The antibody covers a surface of a BLUF domain-containing protein from an unclassified Sphingomonas, made up of several strands and the helices that flank them. Exposed backbone and hydrophobic side chains lie there among several arginines.

Target sequence: MRQLLYVSSSTPSVVIDVPRIVAQSRQNNALDGVTGLLWSDGKRFLQVLEGPADSVSATFARIRRDPRHRAIVILHDREIETRQFGSWTMAQRGAGDSGDAFDAQMRRLLDNASDSVRGSFLGLIAARA

Starting antibody Fv: VH: EVQLVESGGDLVKPGGSLKLSCAASGFTFGYYYMSWVRQTPDKRLEWVATIDPDGEEKYYPDSVKGRFTISRDNAKNTLYLQMSSLKSEDSAMYYCARGDIQHALAFEYWGQGTLVTVSA VL: DIVMTQSPSSLTVTAGEKVTMSCTSSQSLDDEGGNDSAVTWYQQKPGQPPKVLIYWIDYRFSGVPDRFTGSGSGTDFTLTISSVQAEDLAVYYCQNIQNMRFTFGGGTKLELK

In silico complex, binder last:
Amino acid sequence: MRQLLYVSSSTPSVVIDVPRIVAQSRQNNALDGVTGLLWSDGKRFLQVLEGPADSVSATFARIRRDPRHRAIVILHDREIETRQFGSWTMAQRGAGDSGDAFDAQMRRLLDNASDSVRGSFLGLIAARA
Amino acid sequence: EVQLVESGGDLVKPGGSLKLSCAASGFTFGYYYMSWVRQTPDKRLEWVATIDPDGEEKYYPDSVKGRFTISRDNAKNTLYLQMSSLKSEDSAMYYCARGDIQHALAFEYWGQGTLVTVSA
Amino acid sequence: DIVMTQSPSSLTVTAGEKVTMSCTSSQSLDDEGGNDSAVTWYQQKPGQPPKVLIYWIDYRFSGVPDRFTGSGSGTDFTLTISSVQAEDLAVYYCQNIQNMRFTFGGGTKLELK
Repeated sequence: MRQLLYVSSSTPSVVIDVPRIVAQSRQNNALDGVTGLLWSDGKRFLQVLEGPADSVSATFARIRRDPRHRAIVILHDREIETRQFGSWTMAQRGAGDSGDAFDAQMRRLLDNASDSVRGSFLGLIAARA
Repeated sequence: EVQLVESGGDLVKPGGSLKLSCAASGFTFGYYYMSWVRQTPDKRLEWVATIDPDGEEKYYPDSVKGRFTISRDNAKNTLYLQMSSLKSEDSAMYYCARGDIQHALAFEYWGQGTLVTVSA
Repeated sequence: DIVMTQSPSSLTVTAGEKVTMSCTSSQSLDDEGGNDSAVTWYQQKPGQPPKVLIYWIDYRFSGVPDRFTGSGSGTDFTLTISSVQAEDLAVYYCQNIQNMRFTFGGGTKLELK
């Protein structure tokens, strides 16, 4: 199965409806057998997608056309033997969230991730601390 | 503080081989994409290679693909570039660089470089 | 690979002047199939490695003065220095990343009269 990791800038002029993004993504990814993690801080997106190659390709094609993502950078696109995520989840830093609670959530979601995926997300957390 | 220190640059003849090293400190080395970037005598910058955090994915431009191999040893916090079949156009200052994903892998940390000269 | 072409190759200016330099890509970076790239600007002073000024087209890197501004879309990208100072004498490079391939422009040398 395929795993795709990318980072993008969030488009500043586009209003981001986070609850709607999450609901629509969960529905689409569940139907296509896509699991992973989407991180955002309101400025950037970091996402890992995993699943059948055609499903990951279709999901990423939708992301490329999504005006919420600007200047997408693919970090890796590889084959994996075993899923590293049980479902598709979004982690976003909310206005009321403490940094410690958010960081703890991220670490739990990454428990079964490969060193490359964990390192990429944890490097992001370390840079913010 | 983030520090990157290159070594191994030398004068070599065309067709020769050379291995560069970059000692990293001040950060968790295994979390980061690492790269080699070179600057030729005419001051042009050229990307040479990139390796992902666990060393499984390696990326090269066509100009060096098949001749250069990037590798890393995360236990030693060291990045490597094995160069073979060297050509005069490979003469350059070789920099070790760290690009952070939060900045689109822009090369924000550079070493001071190590000089490679390929001359008959 | 996407070719990044910088112009002009050099500029000579007086302190306090506004400076604009350009970087043109061989393909549009905003097309549906091409929006998976990002543009960075570097400053390199004599005897030093390059430093990031601007990333993701127009994001100013931490510690970079407000006089530096990045902009652009499609094939045309610009670095502007609103009021040049003596410490801005350097060579400036643009750089694109697409599909884990990095390509640099040829540079623009900024000199003070």

Numbering is sequential along each chain, not by an antibody convention. All structures and binding effects here are computed from modelled interfaces, not measured.

The first variant changes heavy-chain D to Y at position 52, heavy-chain Y to L at 59 and light-chain I to Q at 57. D52 forms a salt bridge with target R78, Y59 hydrogen-bonds to the target's L75 backbone, and I57 grazes target R70. In this variant, the predicted interaction is preserved. Y52 rests against L75 and bonds to its backbone, perhaps offsetting the lost bridge and the contact L59 gives up. The starting design remains the running best.

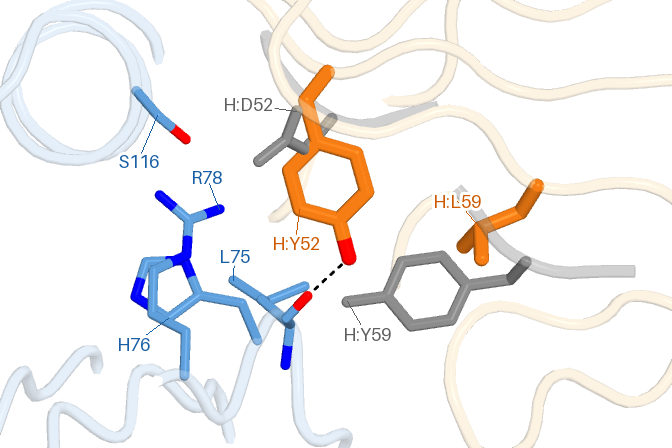
Heavy-chain D to Y at 52 and Y to L at 59 near target L75 and R78, with old side chains gray, new ones orange and target residues blue. Here and below, any dashes link polar atoms that lie close in one sampled model; the description keeps to bonds found in a majority of the models.

Next come heavy-chain Y to I at position 33, light-chain W to Y at 56 and light-chain I to R at 97. Y33 bonds to the target's L75 backbone, W56 spreads across target V7, S8, S9, R44 and A71, and I97 meets target V73. The computed verdict is reduced binding. I33 hardly reaches L75, and Y56 keeps only A71, suggesting that a single ring covers this patch less well.

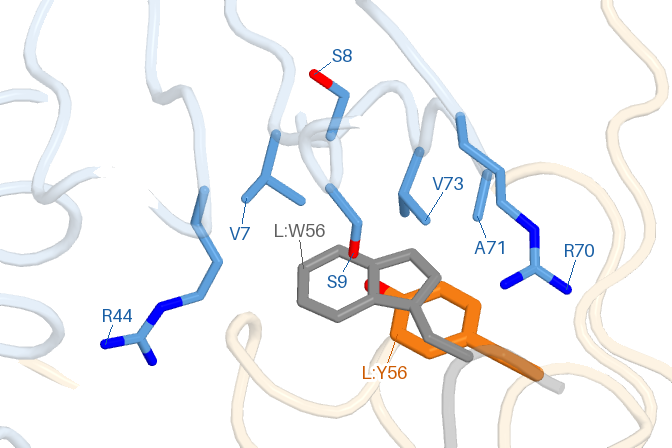
Light-chain W to Y at 56, with target V7, S9, R44 and A71.

Another variant pairs heavy-chain A to L at position 104 with light-chain E to D at 32 and I to Y at 97. A104 brushes target V73, I97 lies against it, and E32 has no lasting contact. The expected effect on affinity is detrimental. L104 reaches target V7 and Y97 bonds to the target's I74 backbone, but light-chain N35 and S37 lose their backbone bonds to target I72. The added bulk may displace their loop.

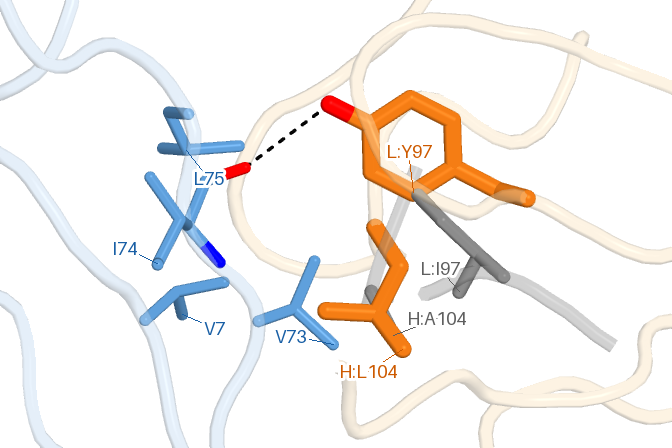
Light-chain I to Y at 97 and heavy-chain A to L at 104, with target V7, V73 and I74.

Three heavy-chain mutations follow: Y to R at position 32, E to S at 56 and Q to Y at 102. Y32 contacts target G123, E56 skims target R78, and Q102 lies against target R44 and L124. The modelled interaction is strengthened. R32 bonds to the G123 backbone, S56 bonds to R78, and Y102 extends to target A127 and R128. Together these seem to outweigh losses that include the heavy-chain D52 salt bridge. All three carry forward in the new running best.

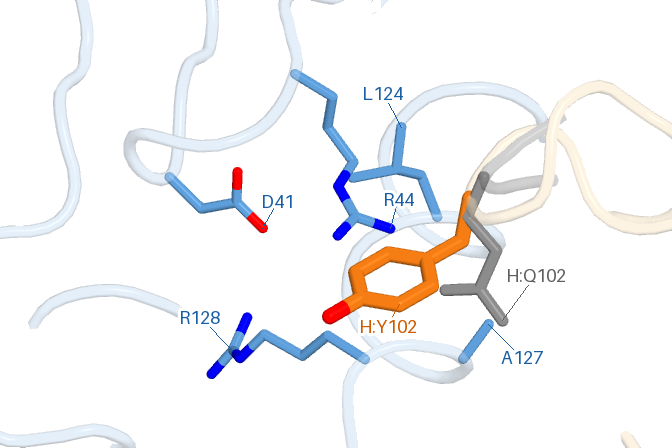
Heavy-chain Q to Y at 102, with target R44, L124, A127 and R128.

On that background, the heavy chain takes Y to N at position 31, S to G at 56 and Y to D at 102. Y31 covers target G119, L122 and G123, while S56 and Y102 make the contacts just described. The predicted verdict is greatly reduced binding. N31 keeps only G123, G56 lets go of R78, and D102 gains a salt bridge with R44 but loses A127 and R128. The bridge apparently cannot repay so much lost coverage.

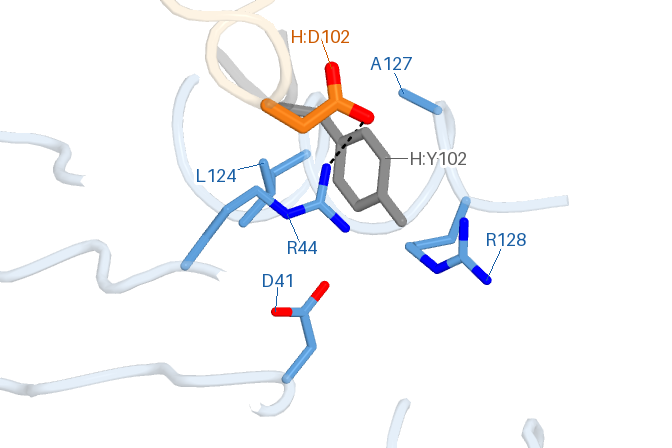
Heavy-chain Y to D at 102, with target R44, L124 and A127.

In the light chain, E goes to W at position 32 and N to E at 35. E32 now forms a salt bridge with target R64, and N35 touches target R70 and pairs backbones with I72. No real effect on affinity is expected. W32 settles against target R65 and E35 disengages, so the old contacts appear replaceable. The running best stands.

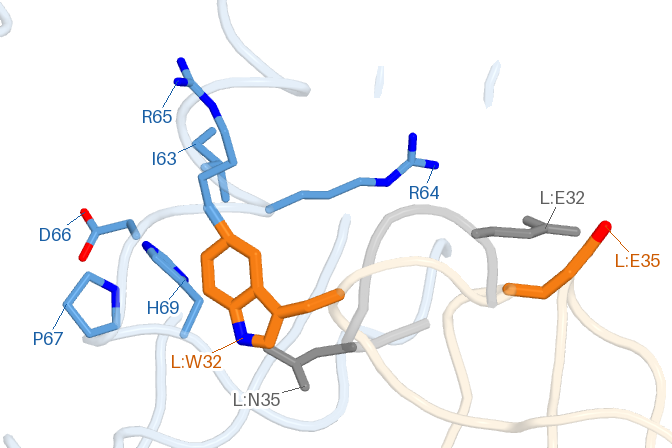
Light-chain N to E at 35 and E to W at 32 near target R64 and R65, with the old binder overlaid on the new pose.

The next mutations are heavy-chain P to K at position 53, heavy-chain D to T at 54 and light-chain N to H at 35. P53 sits loosely beside target D115, S116 and S120, D54 bonds to the S116 backbone, and N35 meets R70 and I72. The computed interaction is greatly weakened. K53 bonds to S120 and H35 keeps the I72 pairing, but T54 loses S116 and heavy-chain S56 loses R78. The heavy-chain CDR-H2 loop probably sits less well.

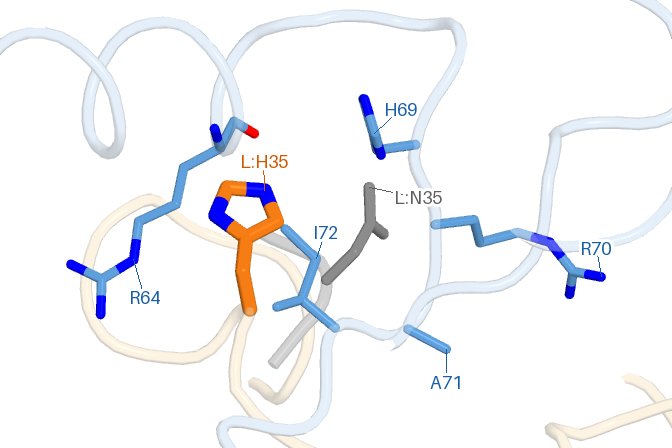
Light-chain N to H at 35, with target R64, R70 and I72.

Heavy-chain P to K at position 53 returns, with heavy-chain Y to W at 33 and L to I at 105. P53 only skirts its target helix, Y33 now grazes target L75, and L105 lies against L75. The modelled verdict is greatly reduced binding. W33 and I105 both touch L75 and K53 again bonds to S120, yet heavy-chain R32 loses target G123. The larger residues may push the helix away.

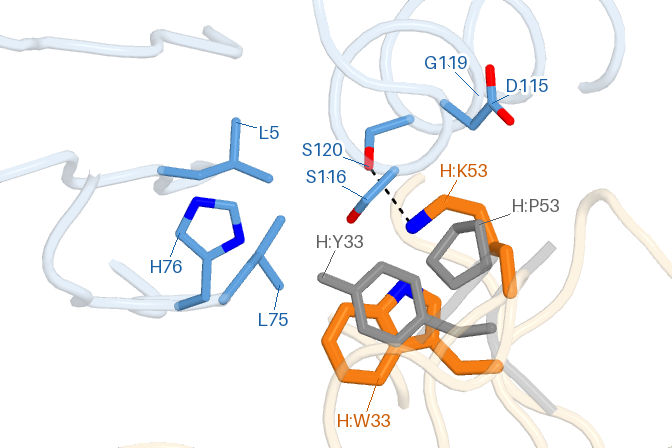
Heavy-chain P to K at 53 and Y to W at 33, with target L75, G119 and S120.

Another heavy-chain variant has Y to T at position 33 and D to V at 54. Y33 lightly touches target L5, L75, H76 and S120, while D54 contacts target D115 and bonds to S116. The predicted effect on affinity is strongly detrimental. T33 loses touch, and V54 stays beside D115 and S116 but has no side-chain group for hydrogen bonding. Heavy-chain Y31, R32 and S56 also lose contacts, suggesting a wider loosening.

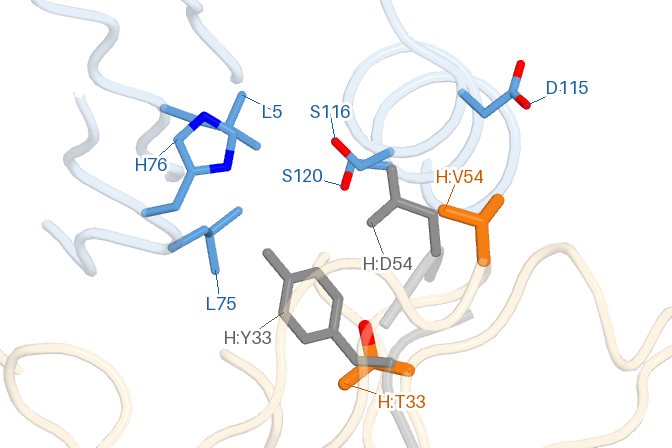
Heavy-chain D to V at 54 and Y to T at 33, with target L75, D115 and S116.

Heavy-chain E to L at position 57 is then combined with light-chain A to S at 38 and I to V at 97. E57 brushes target H76 and R78, A38 brushes target A71 and V73, and I97 rests on V73. The predicted interaction is preserved. L57 sits closer against H76 and R78, and V97 retains V73, as expected of a similar branched side chain. Nothing is carried forward.

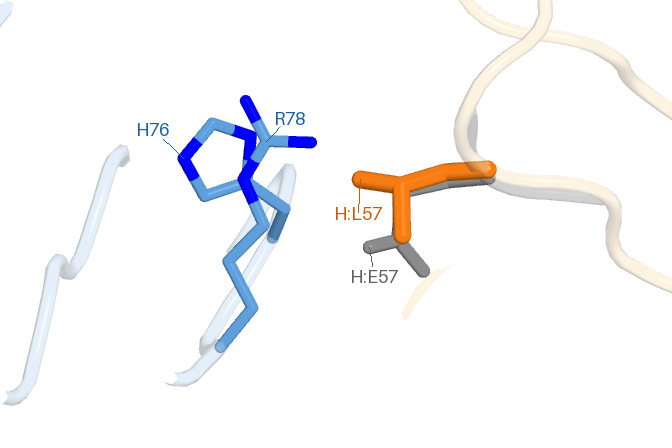
Heavy-chain E to L at 57, with target H76 and R78.

The following variant carries heavy-chain P to H at position 53, heavy-chain D to W at 54 and light-chain I to D at 57. P53 and D54 face the target helix around S116, and I57 grazes target R70. The computed verdict is reduced binding. H53 reaches target G119 and S120, but W54 loses S116, and heavy-chain Y31 slips off G119 and L122. Adjacent rings may crowd this helix.

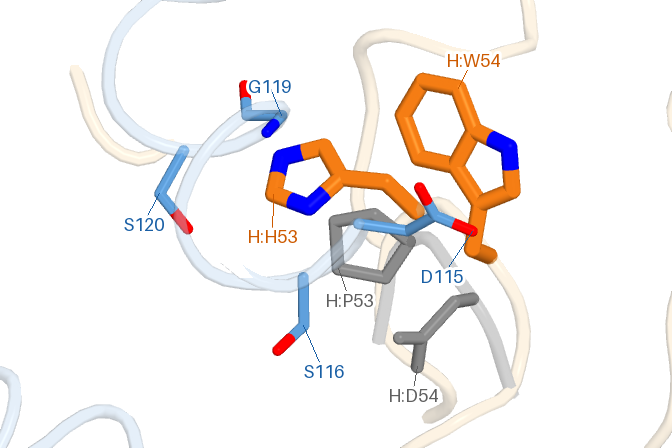
Heavy-chain P to H at 53 and D to W at 54, with target D115, S116 and S120.

Next, heavy-chain Y to T at position 31 joins light-chain N to D at 35 and W to M at 56. Y31 covers the target helix around G123, N35 pairs with target I72, and W56 spans the strands and bonds to the target's A71 backbone. The expected effect on affinity is detrimental. T31 and D35 keep only faint contacts, and M56 loses target V7 and the bonds to R70 and A71. Smaller, non-aromatic side chains seem to cover these patches poorly.

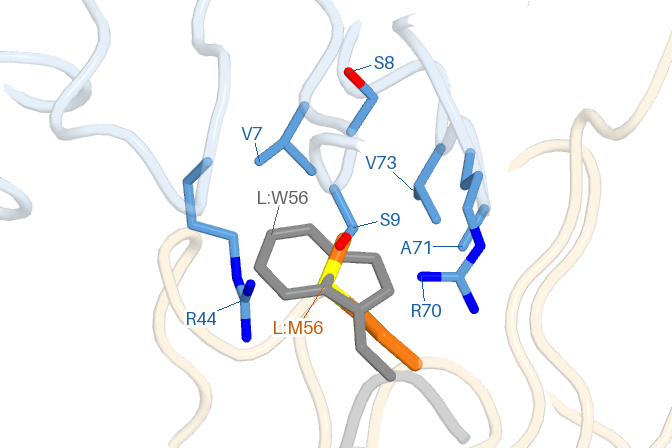
Light-chain W to M at 56, with target V7, R44, R70 and A71.

Heavy-chain Y to G at position 33 comes with light-chain W to S at 56 and Y to L at 59. Y33 skims target L75, W56 spans the strands, and Y59 hydrogen-bonds to target S9, S10 and K43. The modelled interaction is weakened. G33 loses contact and L59 loses its hydrogen bonds. S56 bonds to target R44, but that probably cannot replace the broad face of tryptophan.

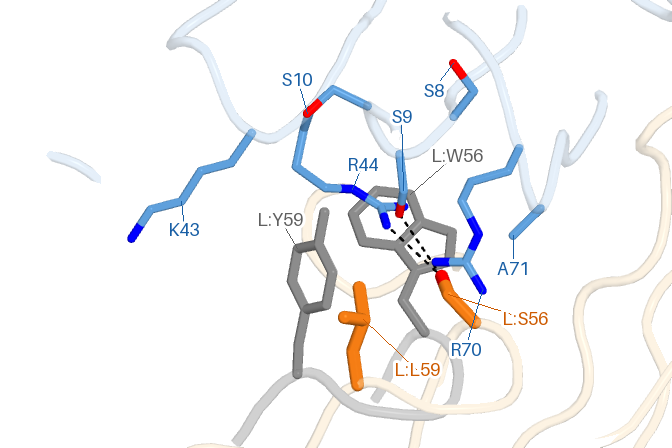
Light-chain W to S at 56 and Y to L at 59, with target S9, K43 and R44.

Another variant makes heavy-chain P to Q at position 53 and light-chain D to L at 36. P53 has only glancing contact with its target helix, and D36 forms a salt bridge with target R64. The predicted verdict is improved binding. Q53 lies against target S116 and G119 and bonds to S120, while L36 nestles among target F60, R64, I72 and I74. Burying leucine may be worth more than the bridge, though neither mutation is tested alone. Both carry forward in the new running best.

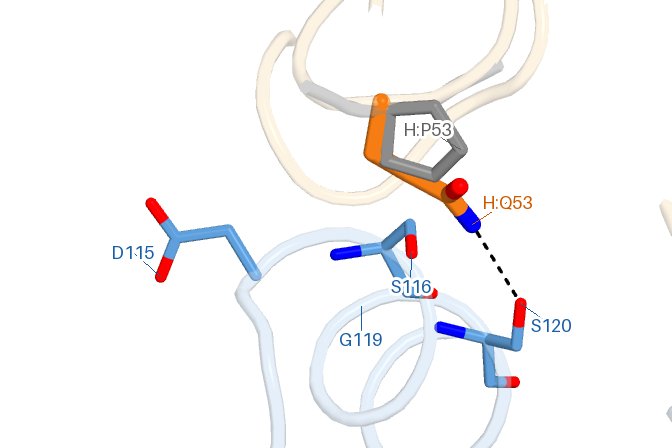
Heavy-chain P to Q at 53, with target S116, G119 and S120.

From there come heavy-chain Q to Y at position 53, heavy-chain Y to Q at 102 and light-chain G to D at 33. Q53 bonds to target S120, Y102 now contacts target W39, D41, R44 and L124, and G33 grazes target R64. The computed effect on affinity is strongly detrimental. Y53 keeps the S120 bond and D33 gains a salt bridge with R64, but Q102 loses W39 and D41, and heavy-chain D54 loses its S116 bond. Those losses likely dominate.

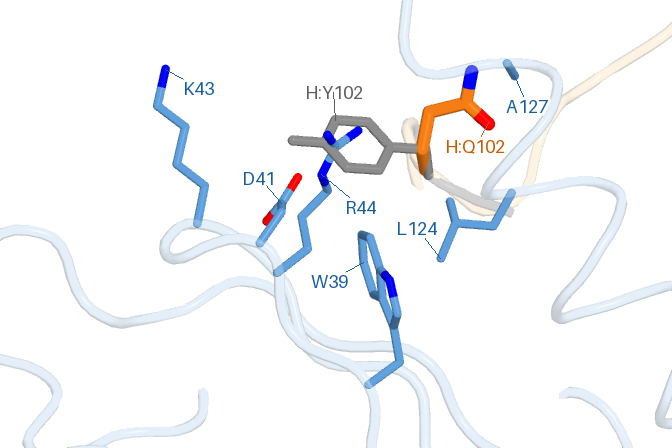
Heavy-chain Y to Q at 102, with target W39, D41, R44 and L124.

The overall best carries heavy-chain R32, Q53, S56 and Y102 with light-chain L36, and is predicted to bind far better than the start.

Final antibody Fv: VH: EVQLVESGGDLVKPGGSLKLSCAASGFTFGYRYMSWVRQTPDKRLEWVATIDQDGSEKYYPDSVKGRFTISRDNAKNTLYLQMSSLKSEDSAMYYCARGDIYHALAFEYWGQGTLVTVSA VL: DIVMTQSPSSLTVTAGEKVTMSCTSSQSLDDEGGNLSAVTWYQQKPGQPPKVLIYWIDYRFSGVPDRFTGSGSGTDFTLTISSVQAEDLAVYYCQNIQNMRFTFGGGTKLELK

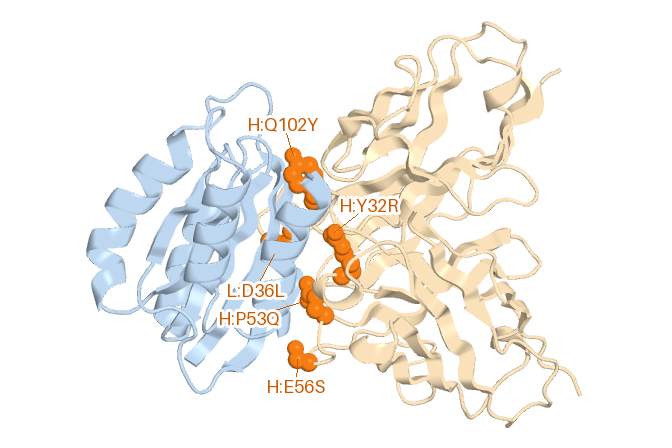
The final complex, with the target pale blue, the binder pale orange and side chains that differ from the start as orange spheres.

Although the mutations come in groups, the predictions consistently favor broad aromatic side chains at heavy-chain 31 and 102 and light-chain 56, facing target G119 to G123, R44 with L124, and V7 to S9 respectively. They also favor leucine at light-chain 36 among target F60, I72 and I74, and a modest branched residue at light-chain 97 against target V73.

The preferred polar contacts are heavy-chain R32 to the target's G123 backbone, Q53 to target S120, S56 to target R78, and D54 to the target's S116 backbone, despite the like charge of nearby D115. Reaching S120 is not enough, since variants with lysine or tyrosine at heavy-chain 53 do so and still fare badly.

The predictions argue against large or positively charged residues at heavy-chain 53, against replacing heavy-chain Y33 or D54, and against giving up aromatic coverage for a salt bridge to one of the target's arginines.